Q: The target is a WD40 repeat domain-containing protein from Nostoc sp., and the binder is a 66-residue minibinder. How does the starting design sit?

Target: DDKTVRLWDVNGQPIGQPFVGHESGVNSVAFSPDGQRIVSGSDDKTVRLWDVNGQPIGQPFVGHESGVNSVAFSPDGQLIVSGSRDNTVRLWDVNGQPIGQPFVGHEDWVRSVVFSPDGQRIVSGSDDETIRIWDATTDDCLRVISYKLCAGLNITGVTGLTSAQRIALKLMGAIEHADAPLR

Starting binder: SAEAARQREIDLLRAAIAVLTSILGMIRGEMKATGSKKEYERLKGKHERTYMRKMHVVSMLEAVKS

Predicted starting complex, target first:
């Protein structure tokens, strides 16, 4: 619930003064890939960008309708992704301009977001007990990983299930190995 | 190509593991902060389910790599 961003050296000693500007608790901070900038997300519903001396860069990024739980830079440092208690993921340029529409599909708070190493995908985790993989360019949800009702269930060789039923069980966490022996 | 697609899947599964690891850390922080036995037990259950999700994704990663 600290409203400030703080930097520490490897010995646990503070570096400079706290970064002040957020109006509520800071939930997530991240360095840019080149180490020259810091992004933060806060319960005040904003994402903020800072230099390493604690000076704000530009204006707060506004658009989320609730607190921001997680922020990350793209691997090239050109984009910022955020996950929020408003159940959305949002993509921003480094000037705070939203890129595309919010990524909608999660049914509860988005807790954590990252980019894939090539910068083309975003992976998000939510209190709705799913992992979603998004196309960073099109905002489409490409994949949902859910670990709910059927985790650990093995349906290899089970008879009496339709193809649709098998697909549904696998989406809920069931597994089926290819090339099951014929009996 | 098939090799490029396989590497993308590995990268995505590693990213999913990183997300789940971050969430486990947040849940542990919430468990330390709560004074309520009821809330502690709720968070403990959430942690166990999230840990099982992480281990499932680790298994998927191992299958893709093999």
């Amino acid at each position: 619930d600290d409203k400030t961003v703080r930097l520490w050296d490897v010995n646990g000693q503070p570096i400079g003064q706290p970064f002040v500007g957020h109006e509520s608790g800071v939930n997530s901070v991240a360095f840019s890939p080149d180490g020259q900038r810091i992004v933060s997300g806060s319960d005040d519903k904003t994402v903020r960008l800072w230099d390493v001396n604690g000076q704000p860069i530009g204006q707060p990024f506004v658009g989320h309708e609730s607190g921001v739980n997680s922020v990350a830079f793209s691997p090239d440092g050109q984009l910022i992704v955020s996950g929020s208690r408003d159940n959305t993921v949002r993509l921003w340029d480094v000037n705070g301009q939203p890129i595309g529409q919010p990524f909608v599909g999660h049914e509860d708070w988005v807790r954590s977001v990252v980019f894939s190493p090539d910068g083309q995908r975003i992976v998000s985790g939510s209190d709705d007990e799913t992992i979603r993989i998004w196309d960073a360019t099109t905002d489409d949800c490409l994949r949902v990983i859910s670990y709910k009702l059927c985790a650990g269930l093995n349906i290899t060789g089970v008879t009496g299930l339709t193809s649709a039923q098998r697909i549904a069980l696998k989406l809920m966490g069931a597994i089926e190995h290819a090339d099951a022996p014929l009996r | 190509s098939a090799e490029a697609a396989r590497q993308r899947e590995i990268d995505l599964l590693r990213a999913a593991i990183a997300v789940l690891t971050s969430i486990l850390g947040m849940i542990r922080g919430e468990m330390k902060a709560t004074g309520s036995k009821k809330e502690y037990e709720r968070l403990k259950g959430k942690h166990e389910r999230t840990y099982m999700r992480k281990m499932h994704v680790v298994s998927m990663l191992e299958a893709v790599k093999s």

A: The structures and binding effects here all come from computation, not measurement. Two binder helices lie against the target's strands and loops. On helix 1, L12, A15, V19, L20 and I23 cover a patch that includes the target's V114, V123, I131 and I133, while E9 and E30 form salt bridges with its R143 and R111. On helix 2, K46 pairs with the target's D127, and R49 and R53 with its E129. Each variant is compared with the template, the best design so far.

Q: What does K46R do? The binder's lysine bridges to the target's D127, close to the like charge of R111.

A: Predicted affinity is lower, so the template keeps lysine. Arginine retains the salt bridge and lies against D127, still near R111. Its bulkier charged group may be harder to accommodate there, but the contacts give no clear explanation.

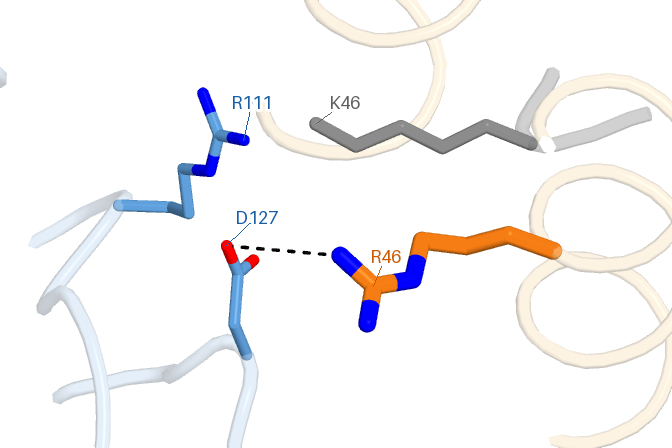
K46R beside the target's R111 and D127, with the old side chain gray, the new one orange and target residues blue. Dashes in these pictures mark polar contacts in a single prediction; the text goes by what most predictions agree on, which may be fewer bonds.

Q: And L12D, where the helix 1 leucine rests against the target's R121 and I133?

A: This variant ranks better and becomes the template. Aspartate keeps both contacts and adds a salt bridge to R121, and the binder's R8 now leans on R121 too. The new charge pair probably accounts for the gain.

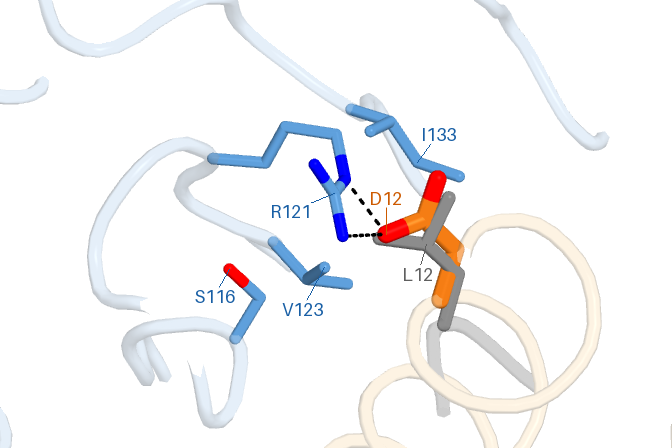
L12D with the target's S116, R121, V123 and I133.

Q: T50 on helix 2 has no lasting contact with the target. What happens with T50H?

A: Predicted binding is reduced, and threonine stays. Histidine only grazes the target's S126. The ring may add bulk without finding a useful partner, though so faint a contact explains little.

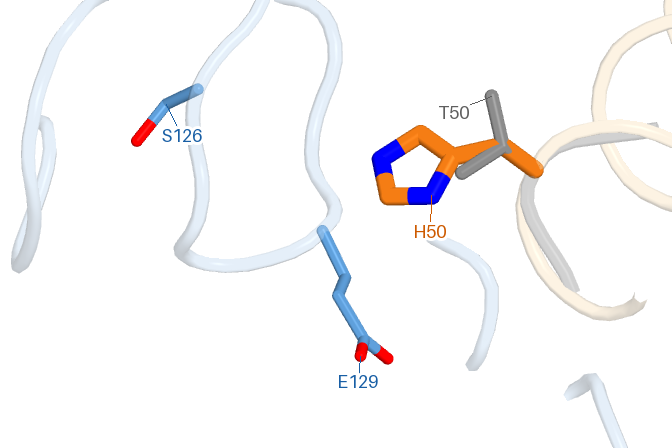
T50H near the target's S126 and E129.

Q: How do R8E, D12L and M52K fare together? R8 lies against the target's like-charged R121, D12 bridges to R121 and touches I133, and M52 brushes A168.

A: They rank about level with the template, which stays as it is. The binder shifts: E8 takes over the bridge to R121, L12 touches the target's R121, I133, A164 and I167, and K52 finds no steady partner. The binder's E9 trades its R143 bridge for contact with I167, V57 reaches L171, and R53 leaves Y147. Gains and losses may cancel, but the mutations cannot be judged separately.

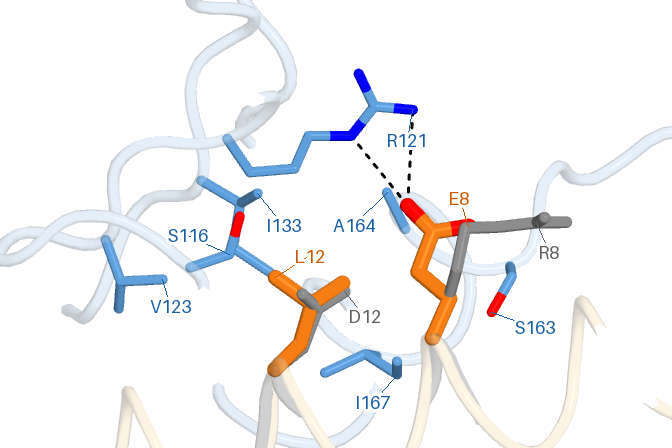
D12L and R8E with the target's R121, I133, A164 and I167, the old binder overlaid on the new pose.

Q: What about L20M, E30G and K46M? L20 sits on the target's I131, E30 pairs with R111, and K46 pairs with D127.

A: Predicted affinity is far lower, and none is kept. The binder cannot be placed reliably, so there are no new contacts to describe. Removing the charges that pair with R111 and D127 could be costly, and glycine tends to destabilize helices, but no single mutation can be blamed.

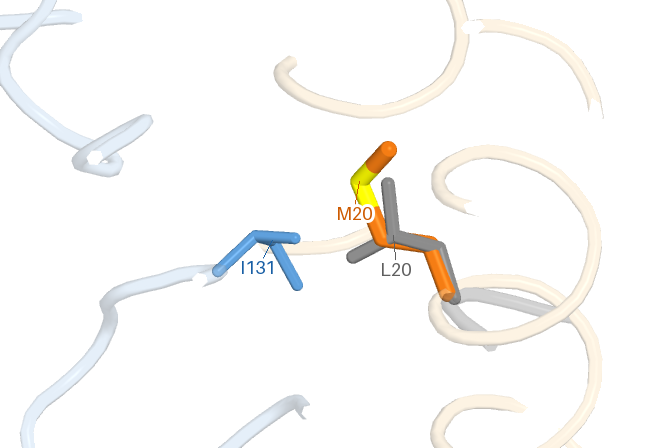
L20M and the target's I131.

Q: Another variant combines D12L, K37R and R53L. D12 bridges to the target's R121, K37 has no steady contact, and R53 lies along E129 and Y147, hydrogen bonding to the E129 backbone. How does it rank?

A: It ranks better, and all three mutations enter the template. L53 nestles among the target's T130, I145, S146 and Y147. Elsewhere, the binder's A16 meets I131, R49 settles against E129, and M52 reaches Y147. L12 touches R121 and I133 without the salt bridge, R8 leaves R121, and R37 still has no partner. Leucine at 53 is the likeliest contributor, since it suits the nonpolar surfaces of I145 and Y147, but no variant isolates it.

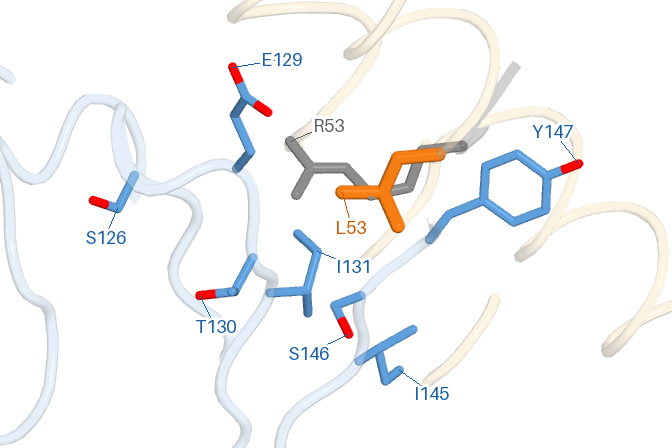
R53L among the target's E129, T130, I145, S146 and Y147.

Q: V19 on helix 1 contacts the target's S112, V114 and I131. What comes of V19A?

A: The variant ranks far worse, so valine remains. Alanine loses V114 and hardly reaches S112 and I131. The smaller side chain probably leaves a gap in the middle of the nonpolar interface.

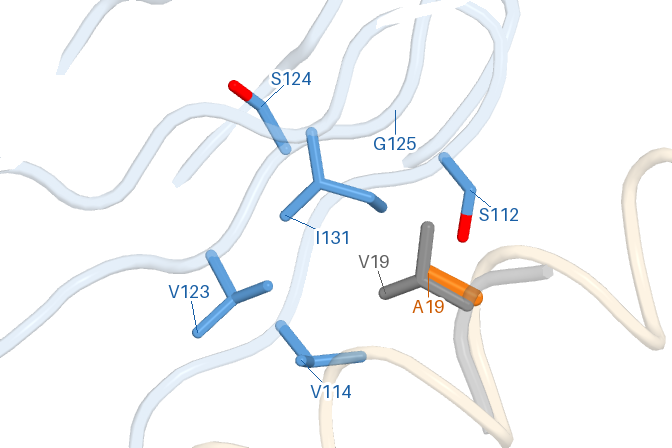
V19A with the target's S112, V114, V123 and I131.

Q: And L20F, R49Y and M52T together? L20 touches the target's I131, R49 forms a salt bridge with E129, and M52 rests on Y147.

A: Predicted binding is greatly reduced, and the template stands. No dependable bound structure emerges. Phenylalanine might crowd I131, tyrosine cannot replace the charge pair, and threonine may fall short of Y147. Both variants that replace L20 lose their placement, but each carries other mutations, so its role is uncertain.

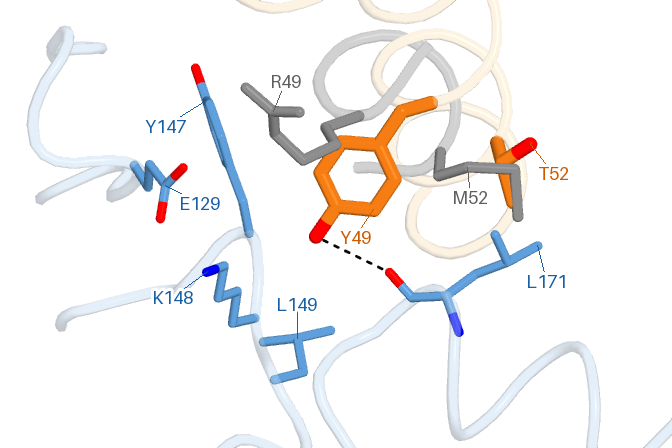
R49Y and M52T near the target's E129, Y147, K148 and L149.

Q: What does H56Q do to the helix 2 histidine lying against the target's Y147?

A: Predicted affinity is essentially unchanged, and histidine is retained. Glutamine keeps the Y147 contact and hydrogen bonds to the backbone of S146. That bond may merely replace one with water.

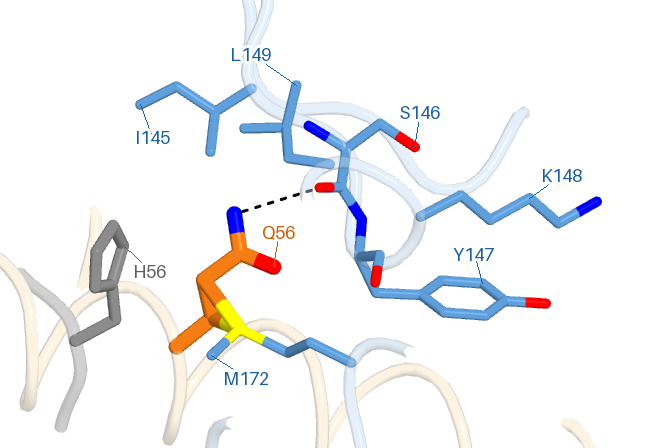
H56Q with the target's I145, S146 and Y147.

Q: How about E9Y, at the helix 1 glutamate that pairs with the target's R143?

A: Predicted affinity drops steeply, so E9 stays. Tyrosine lies against R143 but cannot form a salt bridge, which suggests the charge matters in this pose. The earlier shifted variant lost this bridge without ranking worse, though it kept the glutamate and gained other contacts.

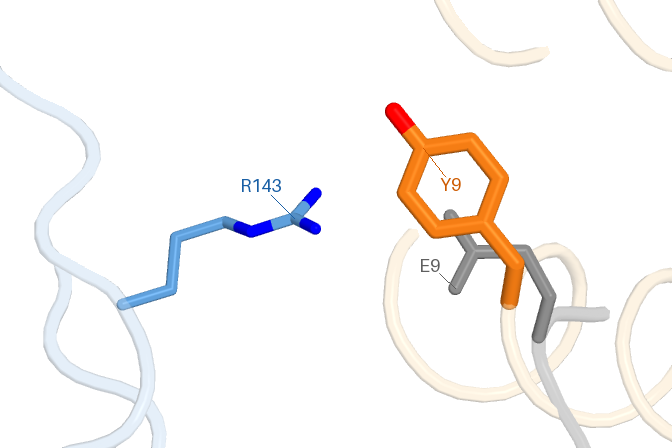
E9Y beside the target's R143.

Q: A16, also on helix 1, touches the target's I131. What follows from A16I?

A: It ranks worse and is not carried forward. Isoleucine reaches V123 as well as I131, but the binder moves. Its L20 and T50 meet Y147, while L12 leaves R121, V19 leaves I131, and R49 no longer lies against E129. The larger, branched side chain seems to push the helix out of its seat.

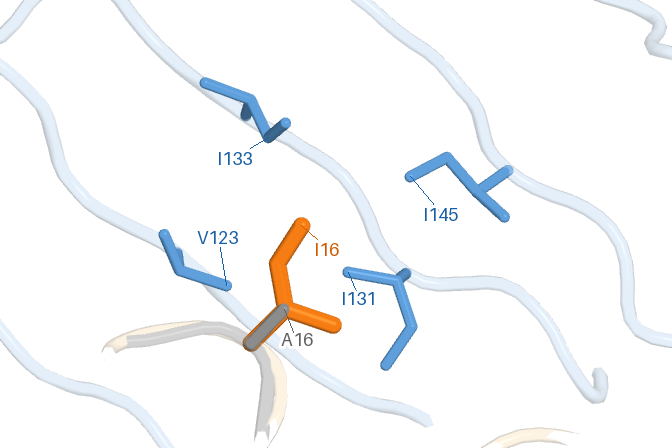
A16I with the target's V123, I131, I133 and I145, the old binder overlaid on the new pose.

Q: What about S22N? The binder's serine only skims the target's S112.

A: Predicted binding stays about the same, and the template keeps serine. Asparagine hydrogen bonds to S112, but a bond at the fringe of the interface probably has to compete with water.

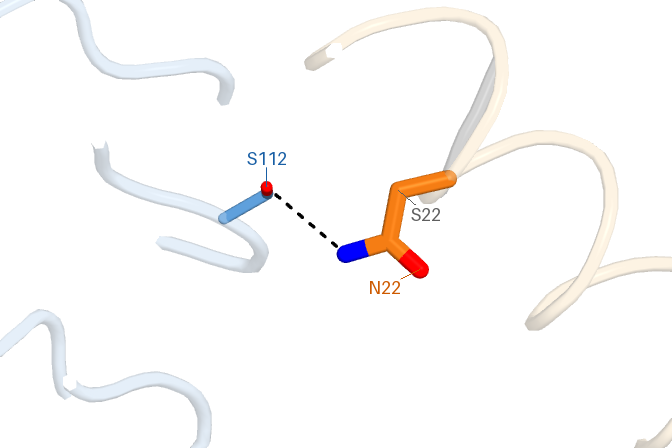
S22N beside the target's S112.

Q: And M60Q, where the helix 2 methionine leans on the target's I145?

A: The ranking hardly moves, so methionine remains. Glutamine makes only faint contact with R143 and I145, suggesting that the methionine's contact contributes little.

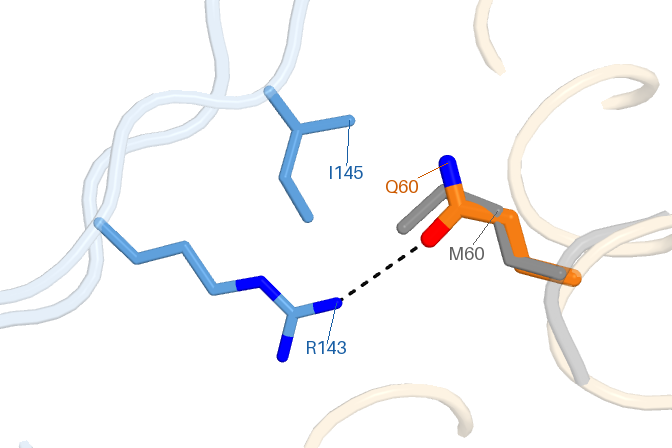
M60Q near the target's R143 and I145.

Q: M26 on helix 1 runs alongside the target's R111. How does M26Q compare?

A: Predicted affinity is much the same, and the mutation is not adopted. Glutamine stays against R111 and adds a hydrogen bond to its backbone. Either long side chain appears able to cover this spot.

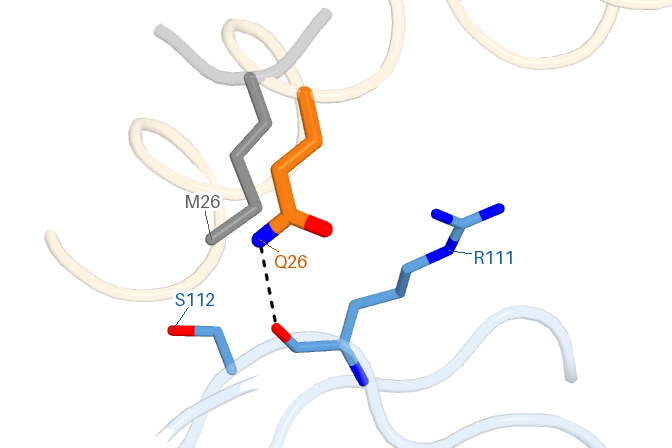
M26Q with the target's R111 and S112.

Q: What happens with I23N? The binder's isoleucine touches the target's R111, S112 and G125.

A: It ranks about the same, leaving isoleucine in place. Asparagine keeps the R111 contact and hydrogen bonds to S112 and the G125 backbone. The binder's S22 also bonds to S112, and I27 reaches R111. These interactions plausibly make up for the lost nonpolar contact.

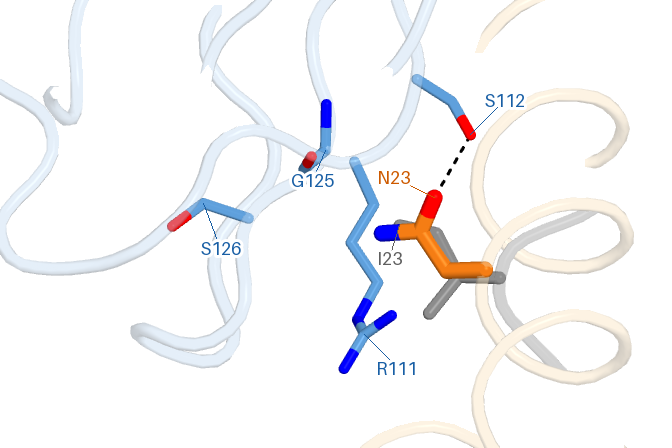
I23N with the target's R111, S112, G125 and S126.

Q: Which design is best overall?

A: The one from the D12L, K37R and R53L variant. Since position 12 returns to leucine, it differs from the start only by K37R and R53L. It ranks far better than the start, and its interface is predicted with confidence.

Final binder: SAEAARQREIDLLRAAIAVLTSILGMIRGEMKATGSRKEYERLKGKHERTYMLKMHVVSMLEAVKS

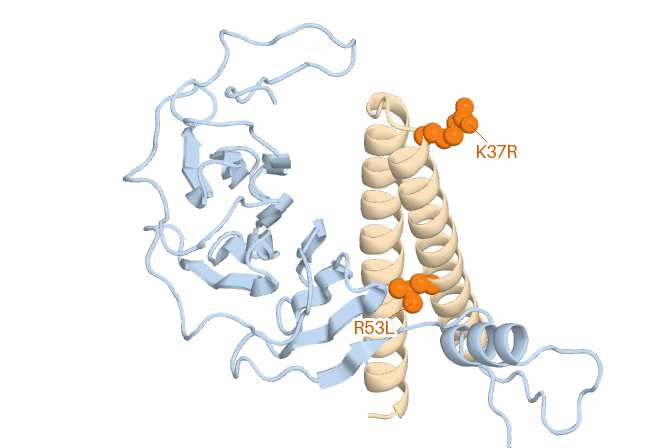
The final complex, with the target pale blue, the binder pale orange and side chains that differ from the start as orange spheres.

Q: So what does this target want from a binder?

A: The predictions favor a closely fitted nonpolar core flanked by charge pairs. On binder helix 1, that means valine rather than alanine at 19, against the target's V114 and I131, a small residue at 16, and glutamate at 9 facing R143. On helix 2, they favor lysine over arginine at 46, beside D127, and probably leucine at 53, against I145 and Y147. L20, E30 and R49 seem worth keeping, though they change only alongside other mutations.

At binder position 12, aspartate beside the target's R121 ranks above leucine in the starting design, but it is untested with L53. Positions 22, 23, 26, 56 and 60 accept polar amides with no clear predicted gain, even where hydrogen bonds form. The changes to avoid are shrinking V19, adding bulk at 16 or 50, and trading the charge of E9 for an aromatic ring.